Researcher: The target is a C_GCAxxG_C_C family protein from Eubacteriales: MGYEEIARANHRGGNNCSVSLYKTFATKLGMSEEEAARIAPPPRSEGGKCGGYLAGRKIVETLKPEAAEEFEKRFHEINGDDKCASLIMKRRLQGKNCNDLVGETAEIIESLLKSDVR

The starting minibinder is: NKKEEEERILLRMLRNLLEIFKEIYEKMKKRGGDEEELEKIFKIKIKMFIQVVIQVVQFQEEHPSDELYDMVEKAEKAVEKIEDEIEEERKKRQ

Predicted structure:
Amino acid sequence: MGYEEIARANHRGGNNCSVSLYKTFATKLGMSEEEAARIAPPPRSEGGKCGGYLAGRKIVETLKPEAAEEFEKRFHEINGDDKCASLIMKRRLQGKNCNDLVGETAEIIESLLKSDVR
Amino acid sequence: NKKEEEERILLRMLRNLLEIFKEIYEKMKKRGGDEEELEKIFKIKIKMFIQVVIQVVQFQEEHPSDELYDMVEKAEKAVEKIEDEIEEERKKRQ
Repeated sequence: MGYEEIARANHRGGNNCSVSLYKTFATKLGMSEEEAARIAPPPRSEGGKCGGYLAGRKIVETLKPEAAEEFEKRFHEINGDDKCASLIMKRRLQGKNCNDLVGETAEIIESLLKSDVR
Repeated sequence: NKKEEEERILLRMLRNLLEIFKEIYEKMKKRGGDEEELEKIFKIKIKMFIQVVIQVVQFQEEHPSDELYDMVEKAEKAVEKIEDEIEEERKKRQ
């Protein structure tokens, strides 16, 4: 099971978007899932920003800081915004939901961690 | 004033939709419900939800409201629960 499927499952299990991503990458972050849940950034913090964006950005900054700018680009290319209500609107217009955001964000993170050079 | 009244209207619309989504979910959890009819109603209500969210986003550009953000998120989660139920039923038929 890849990171996308694990993240989607964590989200369906009742975790918010941020905790879902942190639990998914907990081993790579060097922490337990319980520690990941405590450290995951609160959704809508930093001026109403999406928990999936906040978690994804911080995970990449921690594990591969040189890829953080590329994470910003890919996240915004797919989503067009980083604010919670705006993302709900834009994803629904595309026939997607927040579980899809969690899965796609995990896929971006995994791709960036595997790509050592561009 | 005028902005506060617009916010109250948007909140009422979201609360009404949230109540409708909770009712649909509860009916889908009951055995013997009309899944096909409930799914049709749900698709209509999703379109209404999207229209309300568009108005909320436009309103929030000039008048940020944590209460509106909270209600949109609650309604979105209620919609996701229904979508999960529909997907679960389709998998049982395969």

Modeller: Every structure and outcome here reflects a computed view of the interface, with nothing measured in a lab.

Researcher: Should V79G+E80I be considered a downgrade from the starting design?

Modeller: No, a predicted upgrade, and it becomes the incumbent. Binder Glu80 lay against target Asn97 and hydrogen-bonded to the Cys98 backbone. Isoleucine gives up that bond but covers target Asn97, Cys98 and Asn99. Binder position 79 only grazes target Arg92 either way, while binder Ile46 now rests on that arginine. Broader packing may explain the gain, though neither mutation can be credited alone.

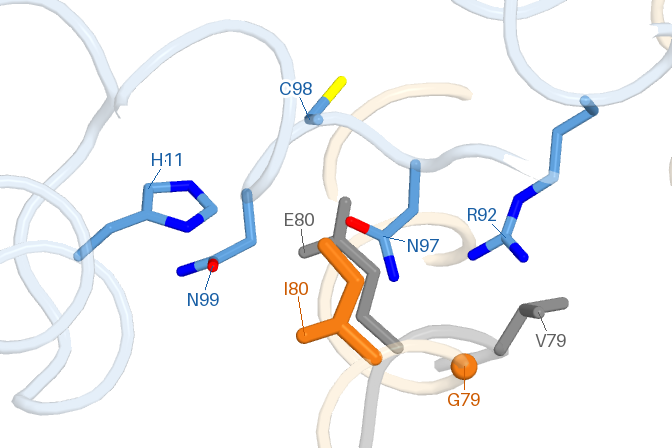
V79G+E80I near target Arg92, Asn97, Cys98 and Asn99, with old side chains gray, new ones orange and target residues blue. Here and below, any dashes link polar atoms that lie close in one sampled model; the description keeps to bonds found in a majority of the models.

Researcher: Would E76R give me a better binder than I have now?

Modeller: No, a far worse one in the prediction, with no reliable pose. Binder Glu76 packs against target Ile88 and Cys98, forms a salt bridge with Arg92 and hydrogen-bonds to the Cys98 backbone. Reversing its charge probably turns attraction to that arginine into repulsion.

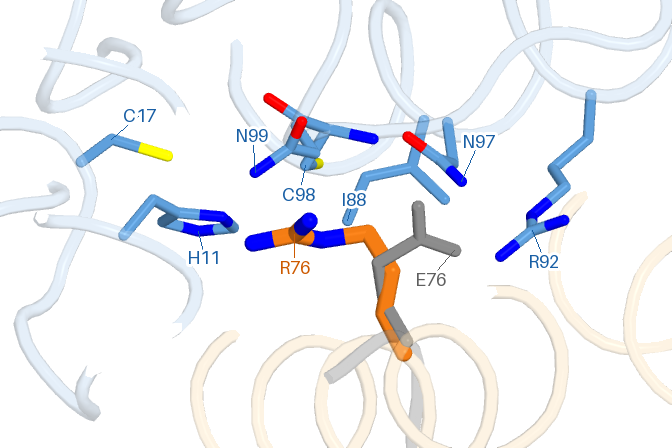
E76R laid onto the earlier pose, near target Ile88, Arg92 and Cys98.

Researcher: Is binding gained or reduced with F49Y+I80E?

Modeller: Reduced, as modelled. Binder Phe49 sat against target Ile88, whereas tyrosine only brushes Ile88 and Arg92. The restored binder Glu80 regains its bond to the target Cys98 backbone but covers less surface. Binder Glu76 loses its own bond to that backbone, and binder Asp84 loses a salt bridge with target Arg12. Looser packing at either mutated site could be responsible.

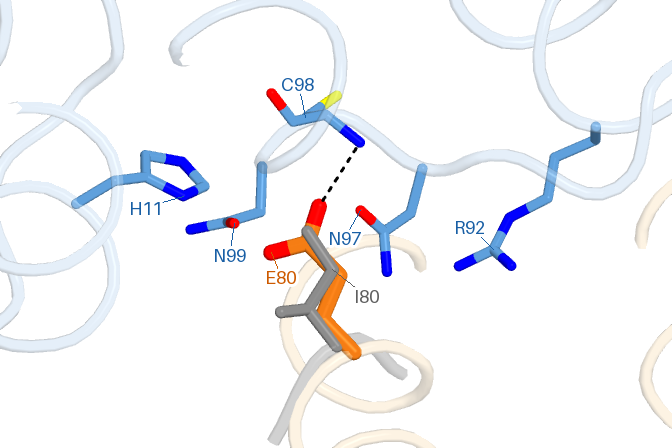
I80E near target Asn97, Cys98 and Asn99.

Researcher: Is Y69T a downgrade from the incumbent?

Modeller: No, it is a predicted upgrade and is carried forward. Binder Tyr69 lay across target Arg44, Gly48 and Ala85, while threonine meets Arg44 and Cys84. Binder Lys77 also loses a hydrogen bond to the target His11 backbone, and binder Ile80 leaves target Asn99. These contacts don't explain the gain, though a smaller side chain may fit more easily here.

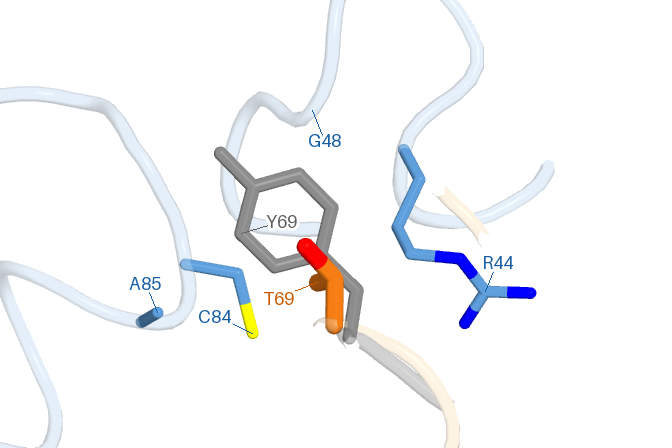
Y69T near target Arg44, Gly48, Cys84 and Ala85.

Researcher: Would ordering E83Y get me a better binder?

Modeller: No, it is expected to be much worse, and its placement becomes uncertain. Binder Glu83, on helix 3, makes a salt bridge with target Arg92 and a hydrogen bond to Asn97. Tyrosine is bulkier and uncharged, so it probably cannot stand in for that carboxylate.

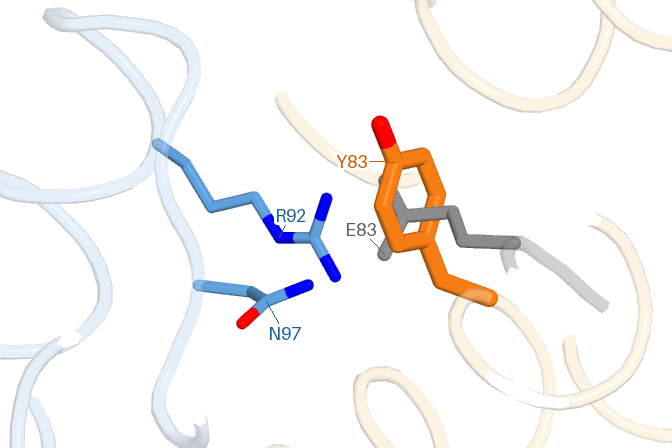
E83Y laid onto the earlier pose, beside target Arg92 and Asn97.

Researcher: Does I46V+I50Y gain or reduce binding?

Modeller: It sharply reduces predicted binding, leaving no trustworthy pose. On binder helix 2, Ile46 rests on target Arg92, and Ile50 on Arg92 and Leu93. Valine may fall short, or tyrosine may crowd the patch. The pair doesn't tell us which.

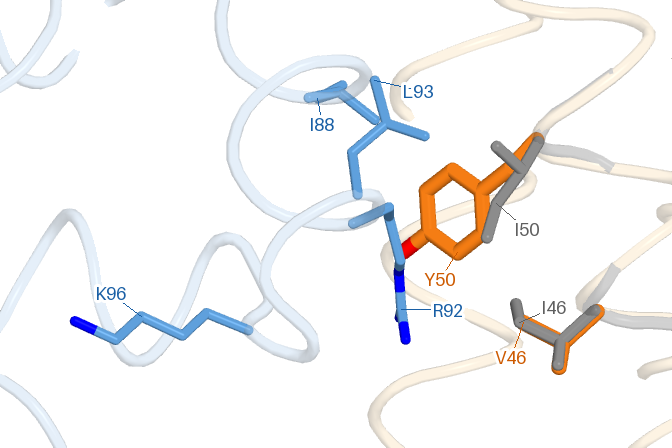
I46V+I50Y laid onto the earlier pose, near target Arg92 and Leu93.

Researcher: Should I count E76Y as a downgrade?

Modeller: Yes, a large predicted downgrade, with no settled binding position. A ring could in principle pack against target Ile88, as binder Glu76 does, but it cannot form the salt bridge with target Arg92. Simply avoiding a positive charge here seems insufficient.

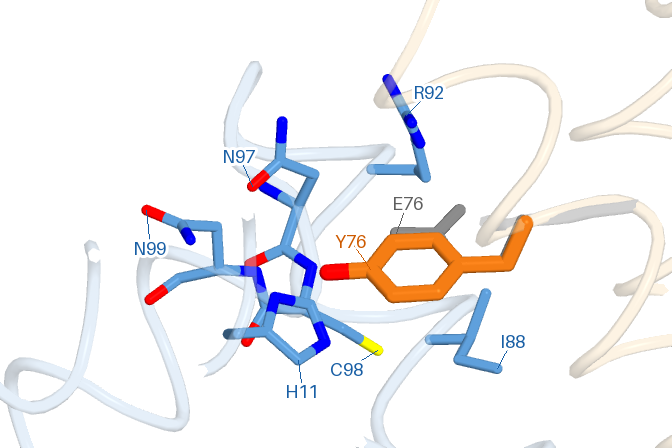
E76Y laid onto the earlier pose, near target Ile88, Arg92 and Cys98.

Researcher: Would D66S+V72W+I80V make a better binder?

Modeller: No, a far worse one by prediction, without a dependable pose. Binder Asp66 only skims target Arg44, binder Val72 sits against target Ile88, and binder Ile80 covers target Asn97 and Cys98. Forcing tryptophan into a valine's space is a plausible cause, but the other mutations could contribute.

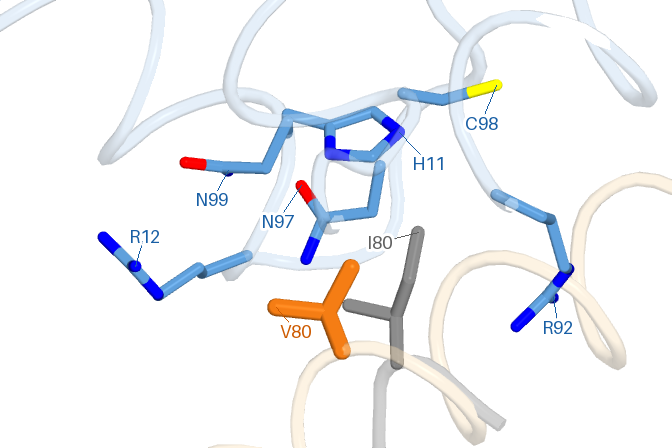
I80V near target Asn97 and Cys98.

Researcher: Is binding gained or reduced with V53I+K77F+E83A?

Modeller: Greatly reduced in the model, and the docking is unresolved. In the incumbent, binder Val53 touches target Met89, and binder Lys77 hydrogen-bonds to the target Asn15 backbone. Alanine also removes the carboxylate that binder Glu83 offers target Arg92 and Asn97. That echoes E83Y, although the blame here can't be separated.

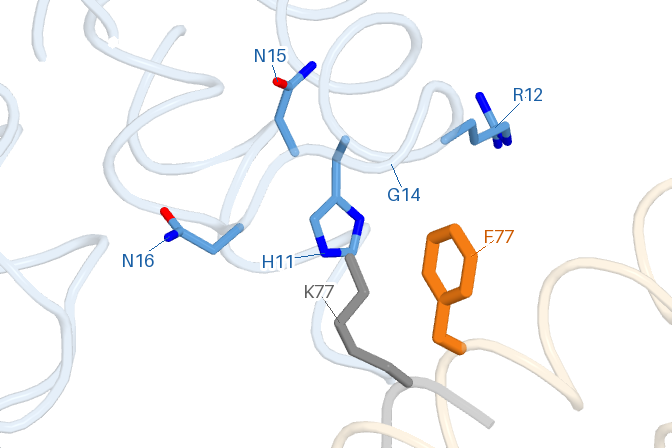
K77F near target His11, Asn15 and Asn16.

Researcher: Would E76T be a step down from the incumbent?

Modeller: Yes, a steep predicted step down, again with no credible pose. Threonine is small and polar, so excess bulk can't explain every loss at binder position 76. Together with arginine and tyrosine, it suggests that glutamate's reach and negative charge are needed beside target Arg92 and Cys98.

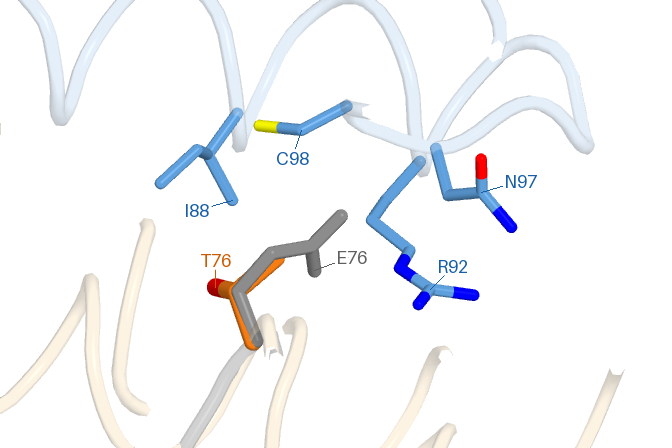
E76T laid onto the earlier pose, near target Ile88, Arg92 and Cys98.

Researcher: Would ordering E73Y give me a better binder?

Modeller: Yes, a better predicted binder, and the new incumbent. Binder Glu73 lay against target Arg44 and Cys84, with a salt bridge to the arginine. Tyrosine keeps that packing, extends to target Asn16 and Cys17, and hydrogen-bonds to the Cys17 backbone. Binder Val72 also picks up target Ala85. The ring's wider coverage appears to outweigh the lost charge pair.

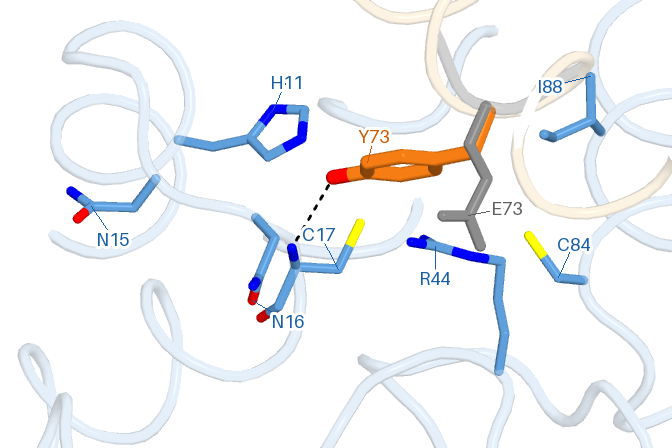
E73Y near target Asn16, Cys17, Arg44 and Cys84.

Researcher: Is binding gained or reduced with K77M?

Modeller: Reduced, according to the prediction. Binder Lys77 touched target His11 and hydrogen-bonded to the backbones of His11 and Asn15. Methionine only packs, against target His11 and Arg12, and the pose shifts. Binder Ile50 trades target Leu93 for Ile88 and Met89, binder Val53 moves from target Met89 to Ile88, and binder Phe49 leaves target Ile88. A nonpolar side chain here may pull the binder into a poorer alignment.

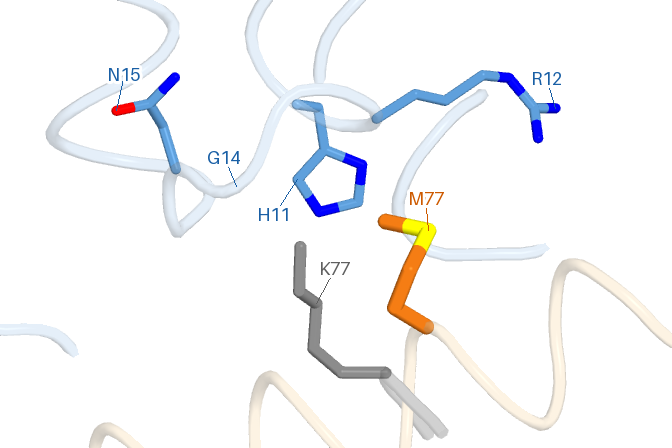
K77M near target His11, Arg12 and Asn15.

Researcher: Should F49P be considered a downgrade?

Modeller: Yes, a severe one as computed, with no clear pose. Proline removes the ring that binder Phe49 sets against target Ile88. It also lacks the backbone NH that a helix needs, so it may distort binder helix 2.

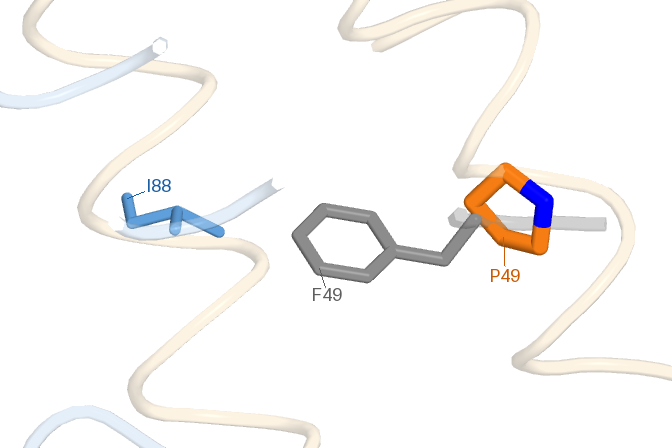
F49P beside target Ile88.

Researcher: Would P64A give me a better binder?

Modeller: No, one predicted to be about equivalent, so the incumbent stays. Binder position 64 lies in a loop, and neither proline nor alanine makes lasting contact with the target.

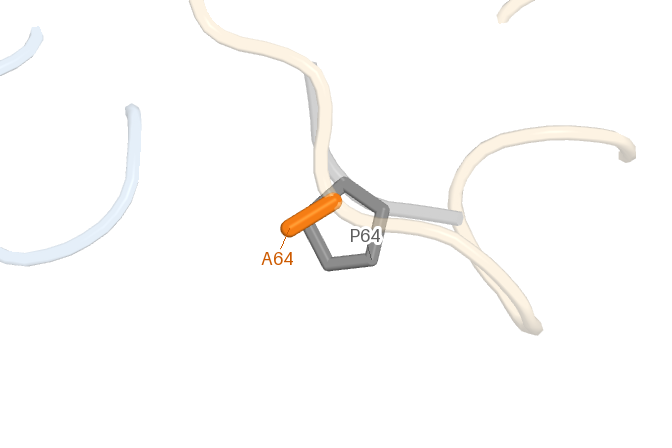
P64A, with no target residue close enough to draw.

Researcher: Is binding gained or reduced with V53Y+E76T?

Modeller: Heavily reduced in the prediction, which finds no convincing pose. Tyrosine might crowd the spot where binder Val53 meets target Met89. But E76T, which removes the salt bridge to target Arg92, was already very damaging alone, so this says little about V53Y.

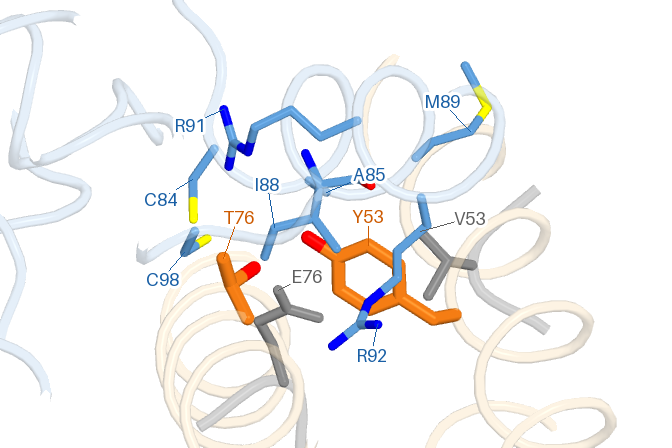
V53Y+E76T laid onto the earlier pose, near target Ile88, Met89, Arg92 and Cys98.

Researcher: Is K77Q+I80L+D84S a downgrade from the incumbent?

Modeller: No, it is a predicted upgrade and takes over. Binder Gln77 gives up lysine's backbone hydrogen bonds and just grazes target His11. Binder Leu80 keeps target Asn97 but not Cys98, and binder Ser84 only skims target Arg12, where aspartate packed. Binder Tyr73 gains target Pro43 and loses its bond to Cys17, while binder Thr69 leaves target Cys84. These mostly lost contacts don't account for the improvement, and no single mutation can claim it. They do suggest that lysine's bonds were dispensable.

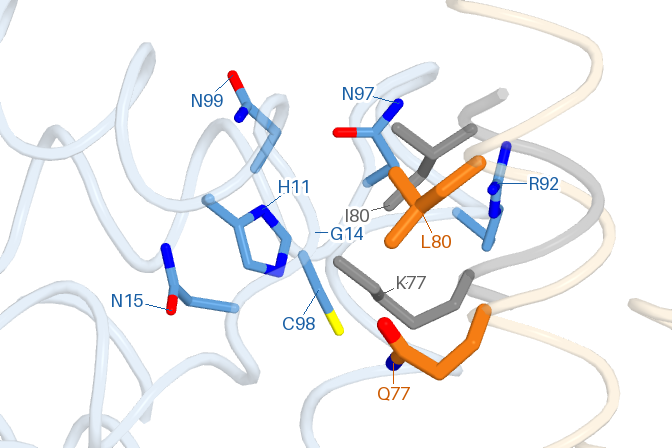
K77Q+I80L near target His11, Asn15, Asn97 and Cys98.

Researcher: Would ordering I46Y+Y73D+E83Q get me a better binder?

Modeller: No, it is modelled as far worse and cannot be placed with confidence. Binder position 46 gains bulk beside target Arg92, and binder Glu83 loses the charge that pairs with the same arginine. Aspartate also removes the ring that binder Tyr73 lays over target Pro43, Arg44 and Cys84. Any of these could hurt.

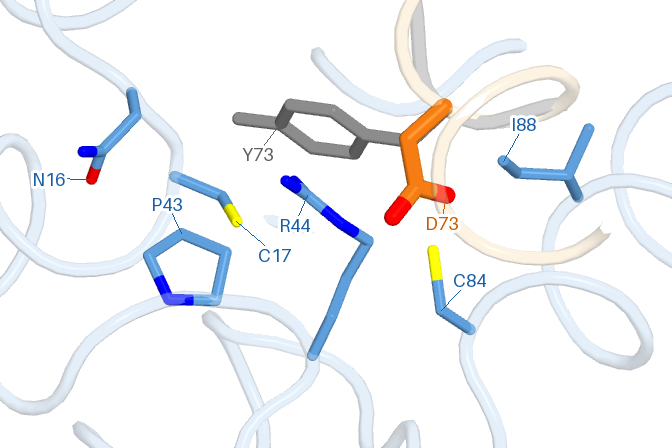
Y73D laid onto the earlier pose, near target Pro43, Arg44 and Cys84.

Researcher: Is binding gained or reduced with N1S?

Modeller: Neither; predicted binding is essentially unchanged, and the incumbent stands. This is the binder's N-terminus, where neither side chain keeps any contact with the target.

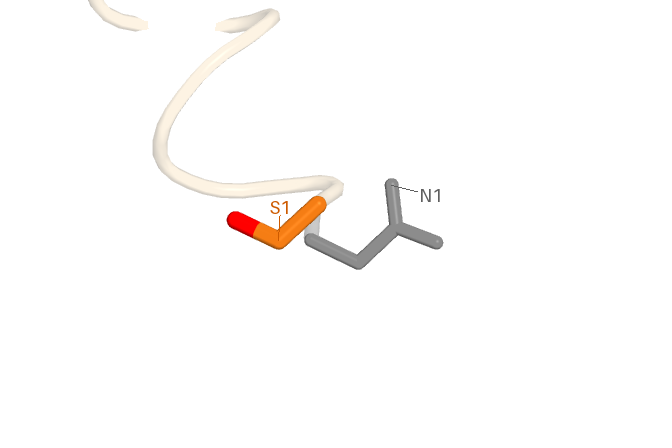
N1S, with no target residue near enough to be shown.

Researcher: Should V57Y+Y73Q+G79D be considered a downgrade?

Modeller: Yes, a predicted downgrade. Binder Val57 touched target Ala85 and Met89, whereas tyrosine reaches Arg44, Cys84, Ala85 and Ile88. Binder Gln73 leaves the target's Pro43, Arg44 and Cys84 to touch Asn16 and bond to the Gly14 backbone. Binder Asp79 adds a salt bridge with target Arg92.

The pose shifts too. Binder Ile50 and Ile54 move onto target Ile88, and binder Ile50, Val53 and Thr69 lose target Leu93, Met89 and Arg44, respectively. The new contacts apparently don't repay that disruption, though its cause isn't isolated.

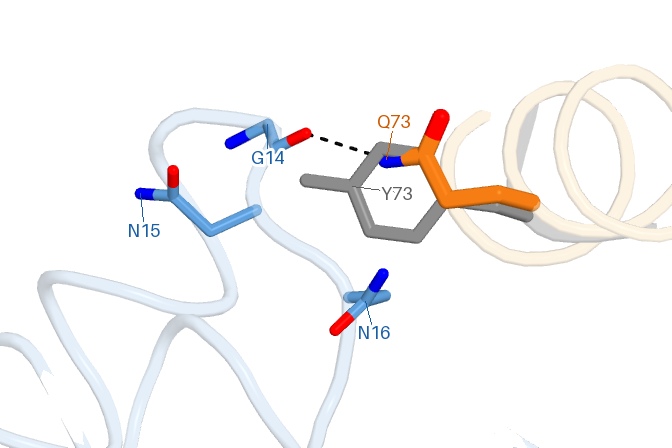
Y73Q with the old binder laid onto the new pose, near target Gly14, Asn15 and Asn16.

Researcher: Which design is best overall?

Modeller: The one carrying Y69T+E73Y+K77Q+V79G+E80L+D84S. It is predicted to be far better than the start, with a confidently modelled interface.

Its sequence is: NKKEEEERILLRMLRNLLEIFKEIYEKMKKRGGDEEELEKIFKIKIKMFIQVVIQVVQFQEEHPSDELTDMVYKAEQAGLKIESEIEEERKKRQ

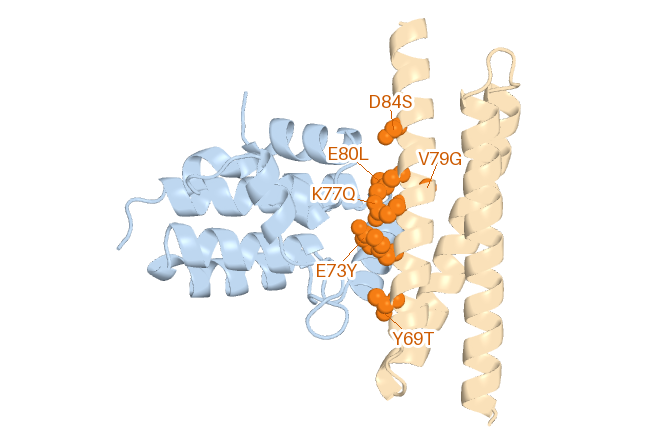
The whole final complex, with the target pale blue, the binder pale orange and side chains that differ from the start as orange spheres.

Researcher: What does this target want from a binder?

Modeller: The predictions favor a nonpolar face against the target helix bearing Ala85, Ile88, Met89, Arg92 and Leu93. The binder supplies it with Ile46, Phe49, Ile50, Val53, Ile54 and Val57 on helix 2, plus Val72 on helix 3. Designs that put larger aromatics on this face fared worse, though always with other mutations present.

They also favor glutamates at binder positions 76 and 83, both pairing with target Arg92 and hydrogen-bonding to the target's Cys98 backbone and Asn97, respectively. Around target Arg44, the preferred binder has a small threonine at 69, retains the Asp70 salt bridge, and spreads Tyr73 over target Pro43, Arg44 and Cys84. Leucine or isoleucine at binder 80 appears to suit target Asn97, and polar Gln77 and Ser84 accompany the best result, though these choices were only seen in combination.

The predictions argue against replacing either of those glutamates, putting proline at binder 49 or methionine at 77, and adding contacts at the price of shifting helix 2 from its seat on target Met89 and Leu93.